# Nanobody mutations at a helical surface of a bacterial acyl-CoA thioesterase

The site on this bacterial acyl-CoA thioesterase posed a problem of mixed chemistry. Its largely helical surface placed leucines and isoleucines, which favor burial, beside charged and amide side chains, which need water or polar partners. All structures were modeled, so every binding effect described here is a prediction.

Target sequence: MITAEITVTAQFYDLDPMQVVWHGNYPRFLEEARCALLNLIGYNYVEMEQSGYLWPIVDMRLKYVRPIRFAQTVTVEAKLVEYENRLRVDYRIRDQATGEVLTKASTIQLAVAAKTQELCIECPAALVDRVKRLLP

Starting nanobody: QVQLVESGGGLVQPGGSLRLSCVDSRSISDNIIRNWYRQAPGKERELVAALGLGDSVLYADSVKGRFTISRDNAKNTVYLQMRDLKPEDTAVYYCNLFDVSNLDYDPWGQGTQVTVSS

Numbering runs sequentially along each chain, without an antibody scheme, and all mutations were in the nanobody. Initially, its CDR2 loop lay against target I2, A36, N39, L40 and G42, while CDR3 met target G42, E47, R130 and R133. In the framework, Y37 hydrogen-bonded to the backbone of target R133, and L47 rested on target L134. This design was the first running best.

## 1. S56T and L58I

In CDR2, S56 hydrogen-bonded to the backbone of target A36 and lay against target L40, while L58 contacted target I2 and L40. The mutant was predicted to bind far worse and was discarded. No reliable complex emerged. Both mutations added branching next to the backbone, but neither could be blamed individually.

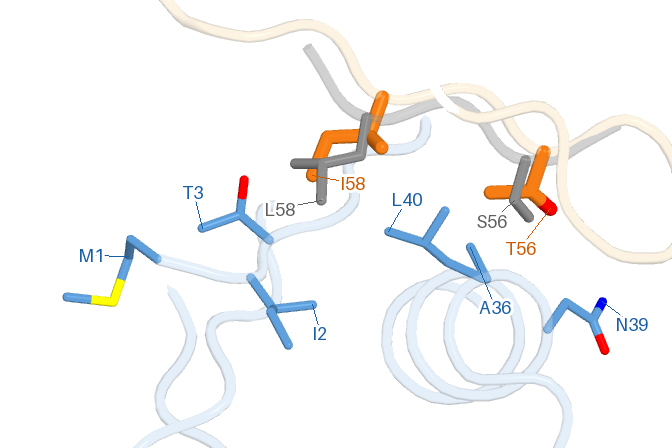
L58I and S56T near target I2, A36, N39 and L40, with old side chains gray, new ones orange and target residues blue. Dashes in these pictures mark polar contacts in a single prediction; the text follows the consensus of the predictions, so the two can differ.

## 2. L58R and L103H

L58 sat on target I2 and L40, and L103 in CDR3 only grazed target R130. These mutations were predicted to diminish binding sharply and were dropped. The binding mode became uncertain. Placing a charge against nonpolar side chains may have been costly, although histidine could also have contributed.

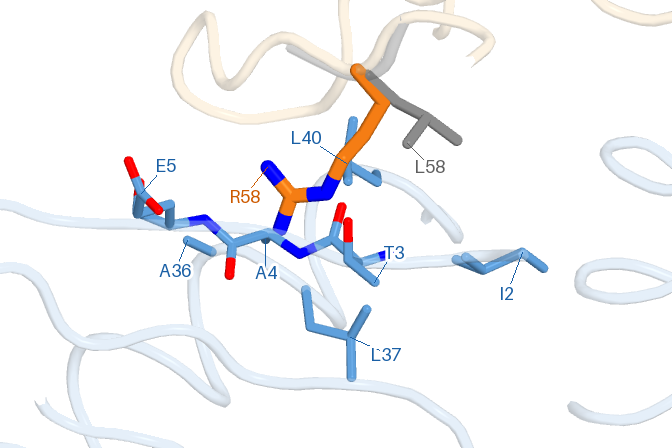
L58R, overlaid on the earlier pose, near target I2, L37 and L40.

## 3. N35R, L53F, N96S and D106E

N35 in CDR1 brushed target R133 and L134. L53 lay against target N39 and G42, sharing a backbone-to-backbone hydrogen bond with N39. N96 hydrogen-bonded to target R133, and D106 formed a salt bridge with it. Predicted binding was much worse, and the running best stood. Without a dependable pose, one could only infer that resizing the polar partners of R133, or adding a positive charge nearby, was unfavorable.

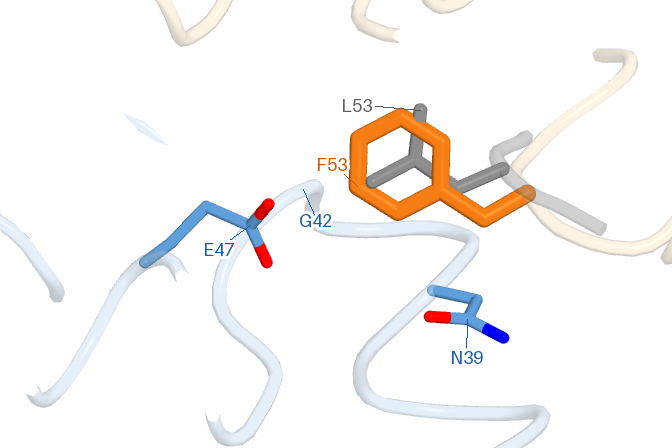
L53F, superimposed on the earlier pose, with target N39, G42 and E47.

## 4. L58R and N96F

L58 covered target I2 and L40, and N96 was hydrogen-bonded to target R133. This mutant was predicted to bind far worse and was set aside. Its placement was unresolved. Either mutation was a plausible cause: arginine brought charge to a nonpolar patch, and the phenylalanine side chain could not replace the hydrogen bond.

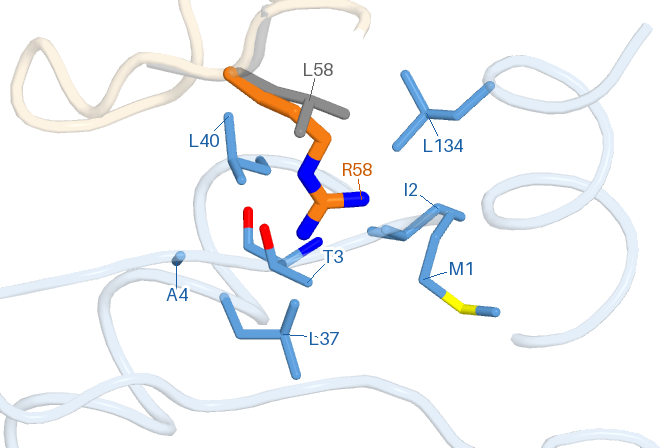
L58R on the earlier pose, beside target I2, L40 and L134.

## 5. V100A and S101L

In CDR3, V100 contacted target G42 and E47, while S101 had no consistent partner. The pair was predicted to boost binding and became the running best.

A100 retained both contacts and gained a hydrogen bond from its backbone to target R130. L101 reached target V46, E47 and Q50, with its backbone hydrogen-bonded to Q50, and the unmutated L103 settled against target R130. Alanine may have let the loop approach more closely while leucine covered additional surface, including the nonpolar stems of polar side chains.

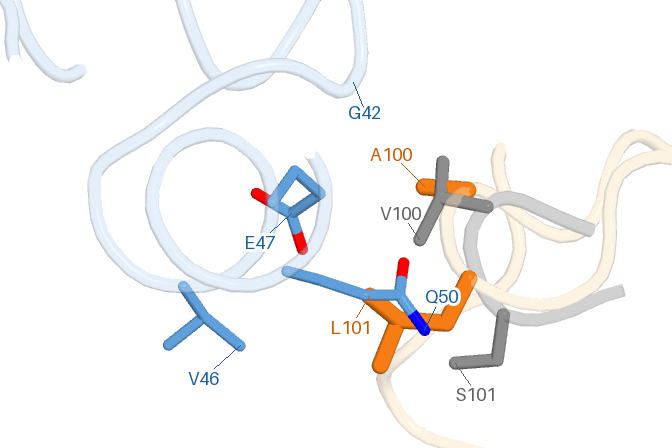
V100A and S101L with target G42, V46, E47 and Q50.

## 6. G52W, S56G, F98Q and L101R

G52 lightly touched target N39 and L40, and S56 met target A36 and L40, hydrogen-bonding to the A36 backbone. F98 lay on target R130 and R133, and L101 on target V46, E47 and Q50. A large loss of binding was predicted, so none was kept. No credible pose was found. Tryptophan may have crowded CDR2, while the other mutations removed side chains that had made contacts.

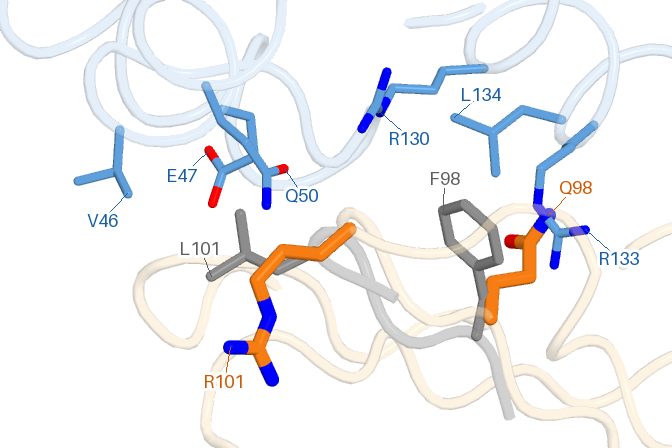
L101R and F98Q, overlaid on the earlier pose, near target E47, Q50, R130 and R133.

## 7. G52K, L58Y, L103F and D106I

G52 skimmed target N39 and L40, L58 contacted target L40, and L103 leaned on target R130. D106 supplied the salt bridge to target R133. The mutant was predicted to bind much worse and was not retained. Its orientation could not be established. Isoleucine necessarily gave up the charge pairing, and the bulkier residues elsewhere may have compounded the loss.

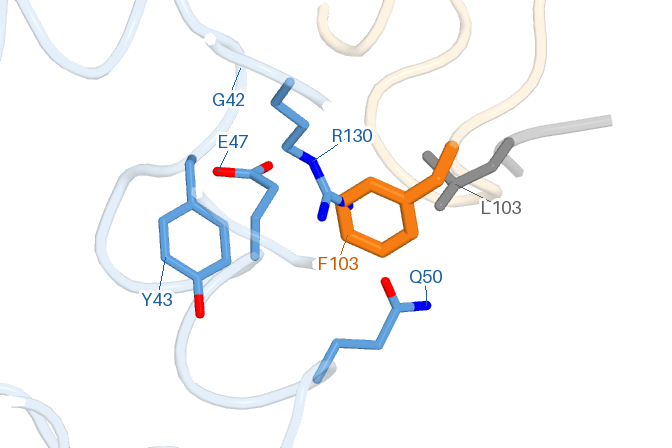
L103F, placed on the earlier pose, near target E47, Q50 and R130.

## 8. L58M and L103P

L58 rested on target L40, and L103 on target R130. Together, the mutations were predicted to boost binding, giving a new running best.

M58 spanned target I2, L40 and L134, whereas P103 only grazed target R130. The flexible, unbranched methionine probably suited this nonpolar patch. Proline may also have helped by stiffening CDR3, and the two effects were not separated.

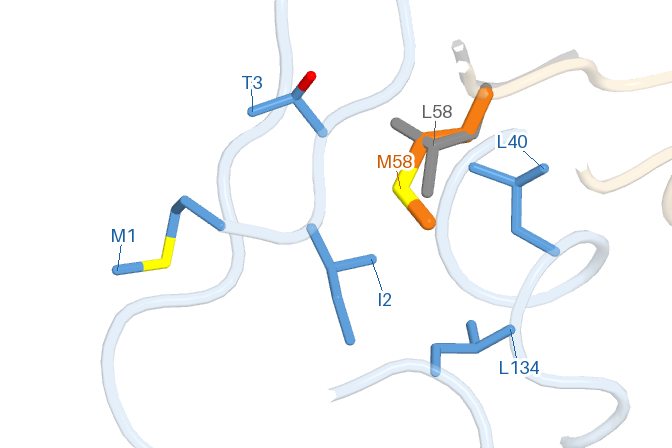
L58M with target I2, L40 and L134.

## 9. I33Q, A50F, F98A and L101H

I33 in CDR1 brushed target N39 through G42, and A50 in CDR2 brushed target L40. F98 covered target R130 and R133, while L101 engaged target V46, E47 and Q50. Binding was predicted to be far worse, and the running best was unchanged. The complex was too uncertain to assign contacts. Lost nonpolar coverage in CDR3 and crowding at position 50 were both possible causes.

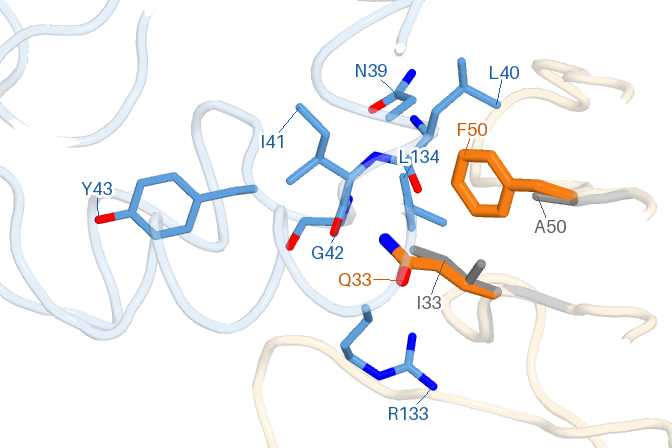
I33Q and A50F on the earlier pose, near target L40, I41, G42 and L134.

## 10. I33F, G52S, L53N and F98I

I33 and G52 made only glancing contacts around target N39 and L40. L53 lay against target N39 and hydrogen-bonded to it through the backbone, and F98 met target R130 and R133. The mutations were predicted to diminish binding greatly and were abandoned. No trustworthy pose remained. Replacing glycine and its neighbor may have disturbed the CDR2 backbone at N39, but this was not tested alone.

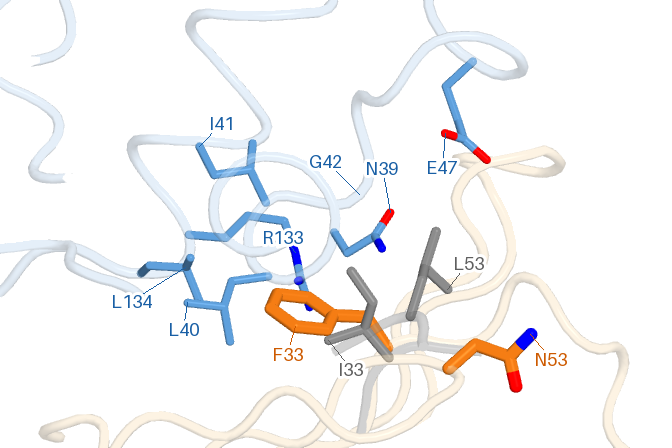
I33F and L53N, superimposed on the earlier pose, with target N39, L40, I41 and G42.

## 11. I28L, A50I, S56V and F98L

I28 in CDR1 had no regular target contact, and A50 scarcely reached target L40. S56 lay against target A36 and L40, hydrogen-bonding to the A36 backbone, and F98 contacted target R130 and R133. This mutant was predicted to bind better and became the running best.

I50 packed against target L40 and L134, and V56 against target A36, N39 and L40. L98 kept only target R133, and L28 stayed clear of the interface. Elsewhere, I33 gained target G42 and P103 gained target R130, while L47 lost target L134, L101 lost target V46, and L53 lost a hydrogen bond to target N39 but kept the backbone-to-backbone one. Fuller burial of target L40 plausibly outweighed these losses and that of the serine's hydrogen bond, though no mutation was isolated.

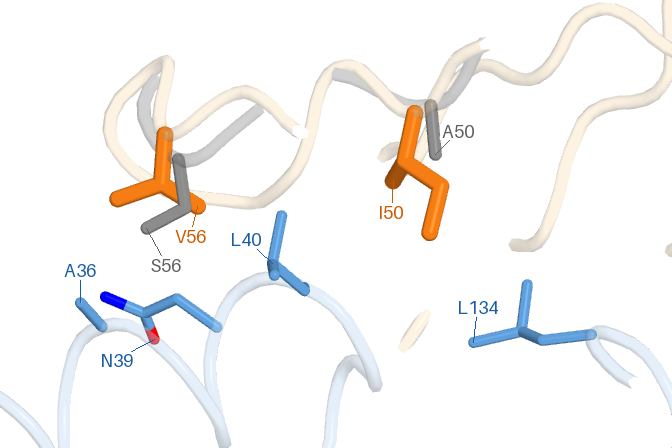
S56V and A50I with target A36, N39, L40 and L134.

## 12. I50L and V57L

I50 contacted target L40 and L134, while V57 in CDR2 only skirted target L40. The pair was predicted to diminish binding and was not carried forward. Both leucines kept the same partners, so the contacts did not explain the decline. A subtler difference in shape may have mattered.

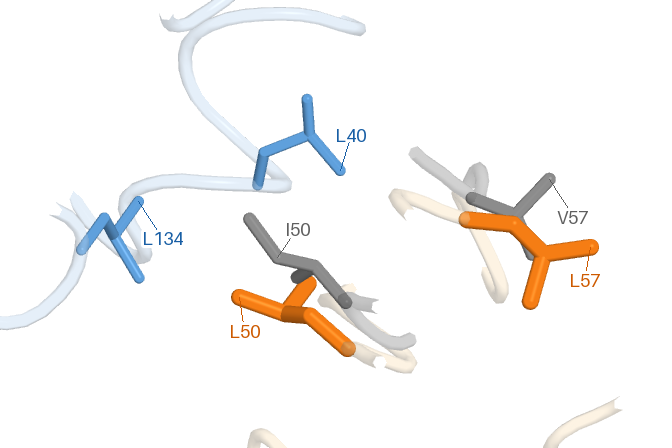
I50L and V57L beside target L40 and L134.

## 13. N35F and L97Y

N35 lightly touched target R133 and L134, and L97 in CDR3 grazed target R133. The mutant was predicted to bind far worse and was discarded. F35 packed against target L134, while Y97 remained marginal to the interface. These contacts did not account for the loss, although the aromatic rings may have strained the nanobody's own packing.

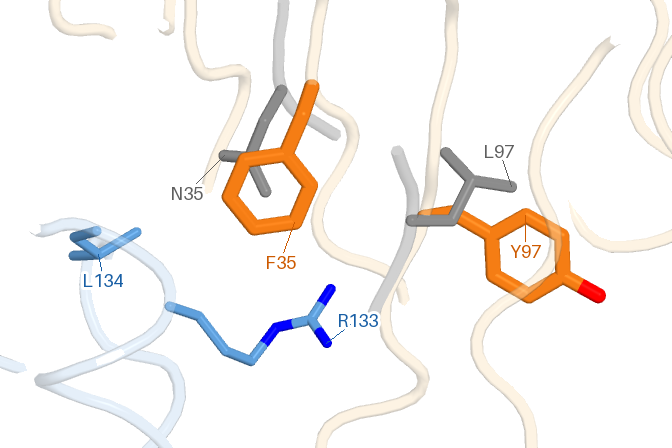
N35F and L97Y near target R133 and L134.

## 14. I33F and L101T

I33 lay on target I41 and G42. L101 contacted target E47 and Q50, with a hydrogen bond from its backbone to Q50. A steep decline in binding was predicted, and the running best stood.

F33 additionally reached target L40, and Y37 gained a hydrogen bond to the backbone of target L134. However, T101 made no lasting contact, A100 left target G42 and E47, and N96 lost its hydrogen bond to target R133. CDR3 appeared to have pulled away, perhaps because threonine was too short or phenylalanine shifted the nanobody.

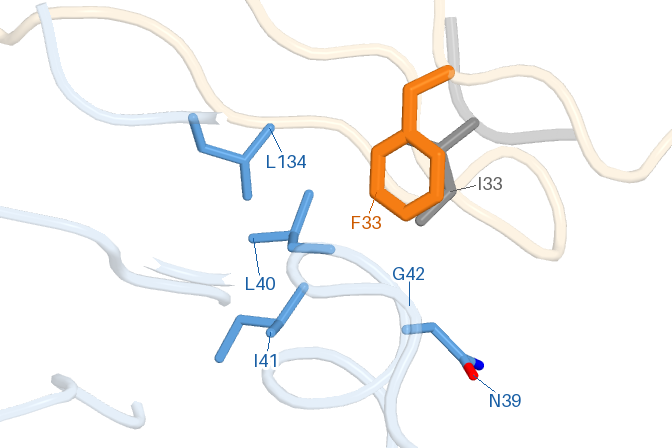
I33F with target L40, I41, G42 and L134.

## 15. N35V, V56I, M58I and N96W

N35 brushed target R133 and L134, and N96 hydrogen-bonded to R133. V56 covered target A36, N39 and L40, and M58 covered target I2 and L40. The mutations were predicted to diminish binding severely and were dropped. Modeling gave no convincing pose. Tryptophan may have crowded target R133, or the isoleucines may have fitted poorly around target L40.

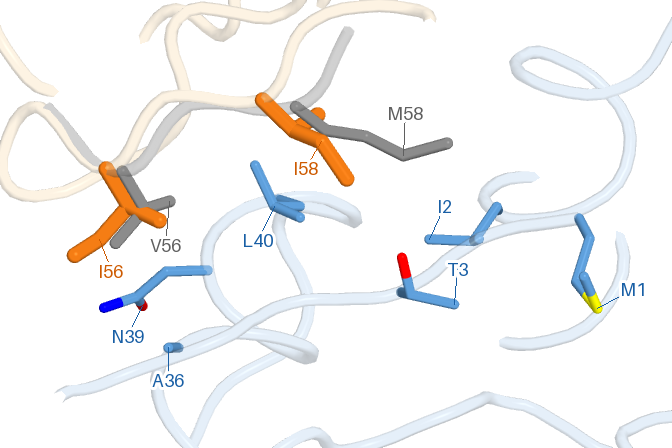
V56I and M58I near target I2, A36, N39 and L40.

## The overall best design

Mutant 11 was the overall best, carrying I28L, A50I, S56V, L58M, F98L, V100A, S101L and L103P. Its interface was modeled with confidence, and it was predicted to bind far better than the starting nanobody.

Final nanobody: QVQLVESGGGLVQPGGSLRLSCVDSRSLSDNIIRNWYRQAPGKERELVAILGLGDVVMYADSVKGRFTISRDNAKNTVYLQMRDLKPEDTAVYYCNLLDALNPDYDPWGQGTQVTVSS

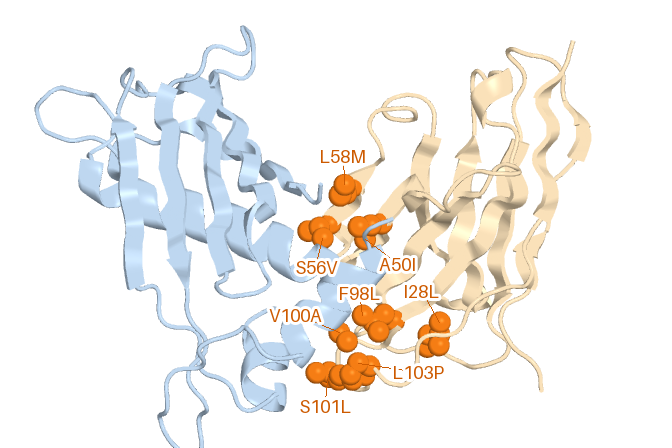
The final complex, with the target pale blue, the nanobody pale orange and side chains differing from the start as orange spheres.

## What the predictions favored at this site

The predictions favored medium-sized nonpolar side chains around target L40: nanobody I50 toward L134, V56 toward A36 and N39, and M58 toward I2. Beside these, nanobody I33 covered target I41 and G42, and the L53 backbone paired with target N39.

Target R133 was best served by polar partners, with hydrogen bonds from nanobody Y37 and N96 and a salt bridge from D106, alongside nonpolar contact from L98. At the CDR3 tip, the predictions favored a small residue at 100 against target G42 and E47, leucine at 101 against target E47 and Q50, and proline at 103 beside target R130.

Replacing nanobody N35, G52, N96 or D106, putting arginine at 58, or making 101 polar always accompanied much worse predicted binding, as did aromatics at 33 or 50. Because the mutations came in groups, these remained cautions about combinations. Added contacts did not guarantee a predicted gain, and even conservative swaps in CDR2 could diminish predicted binding.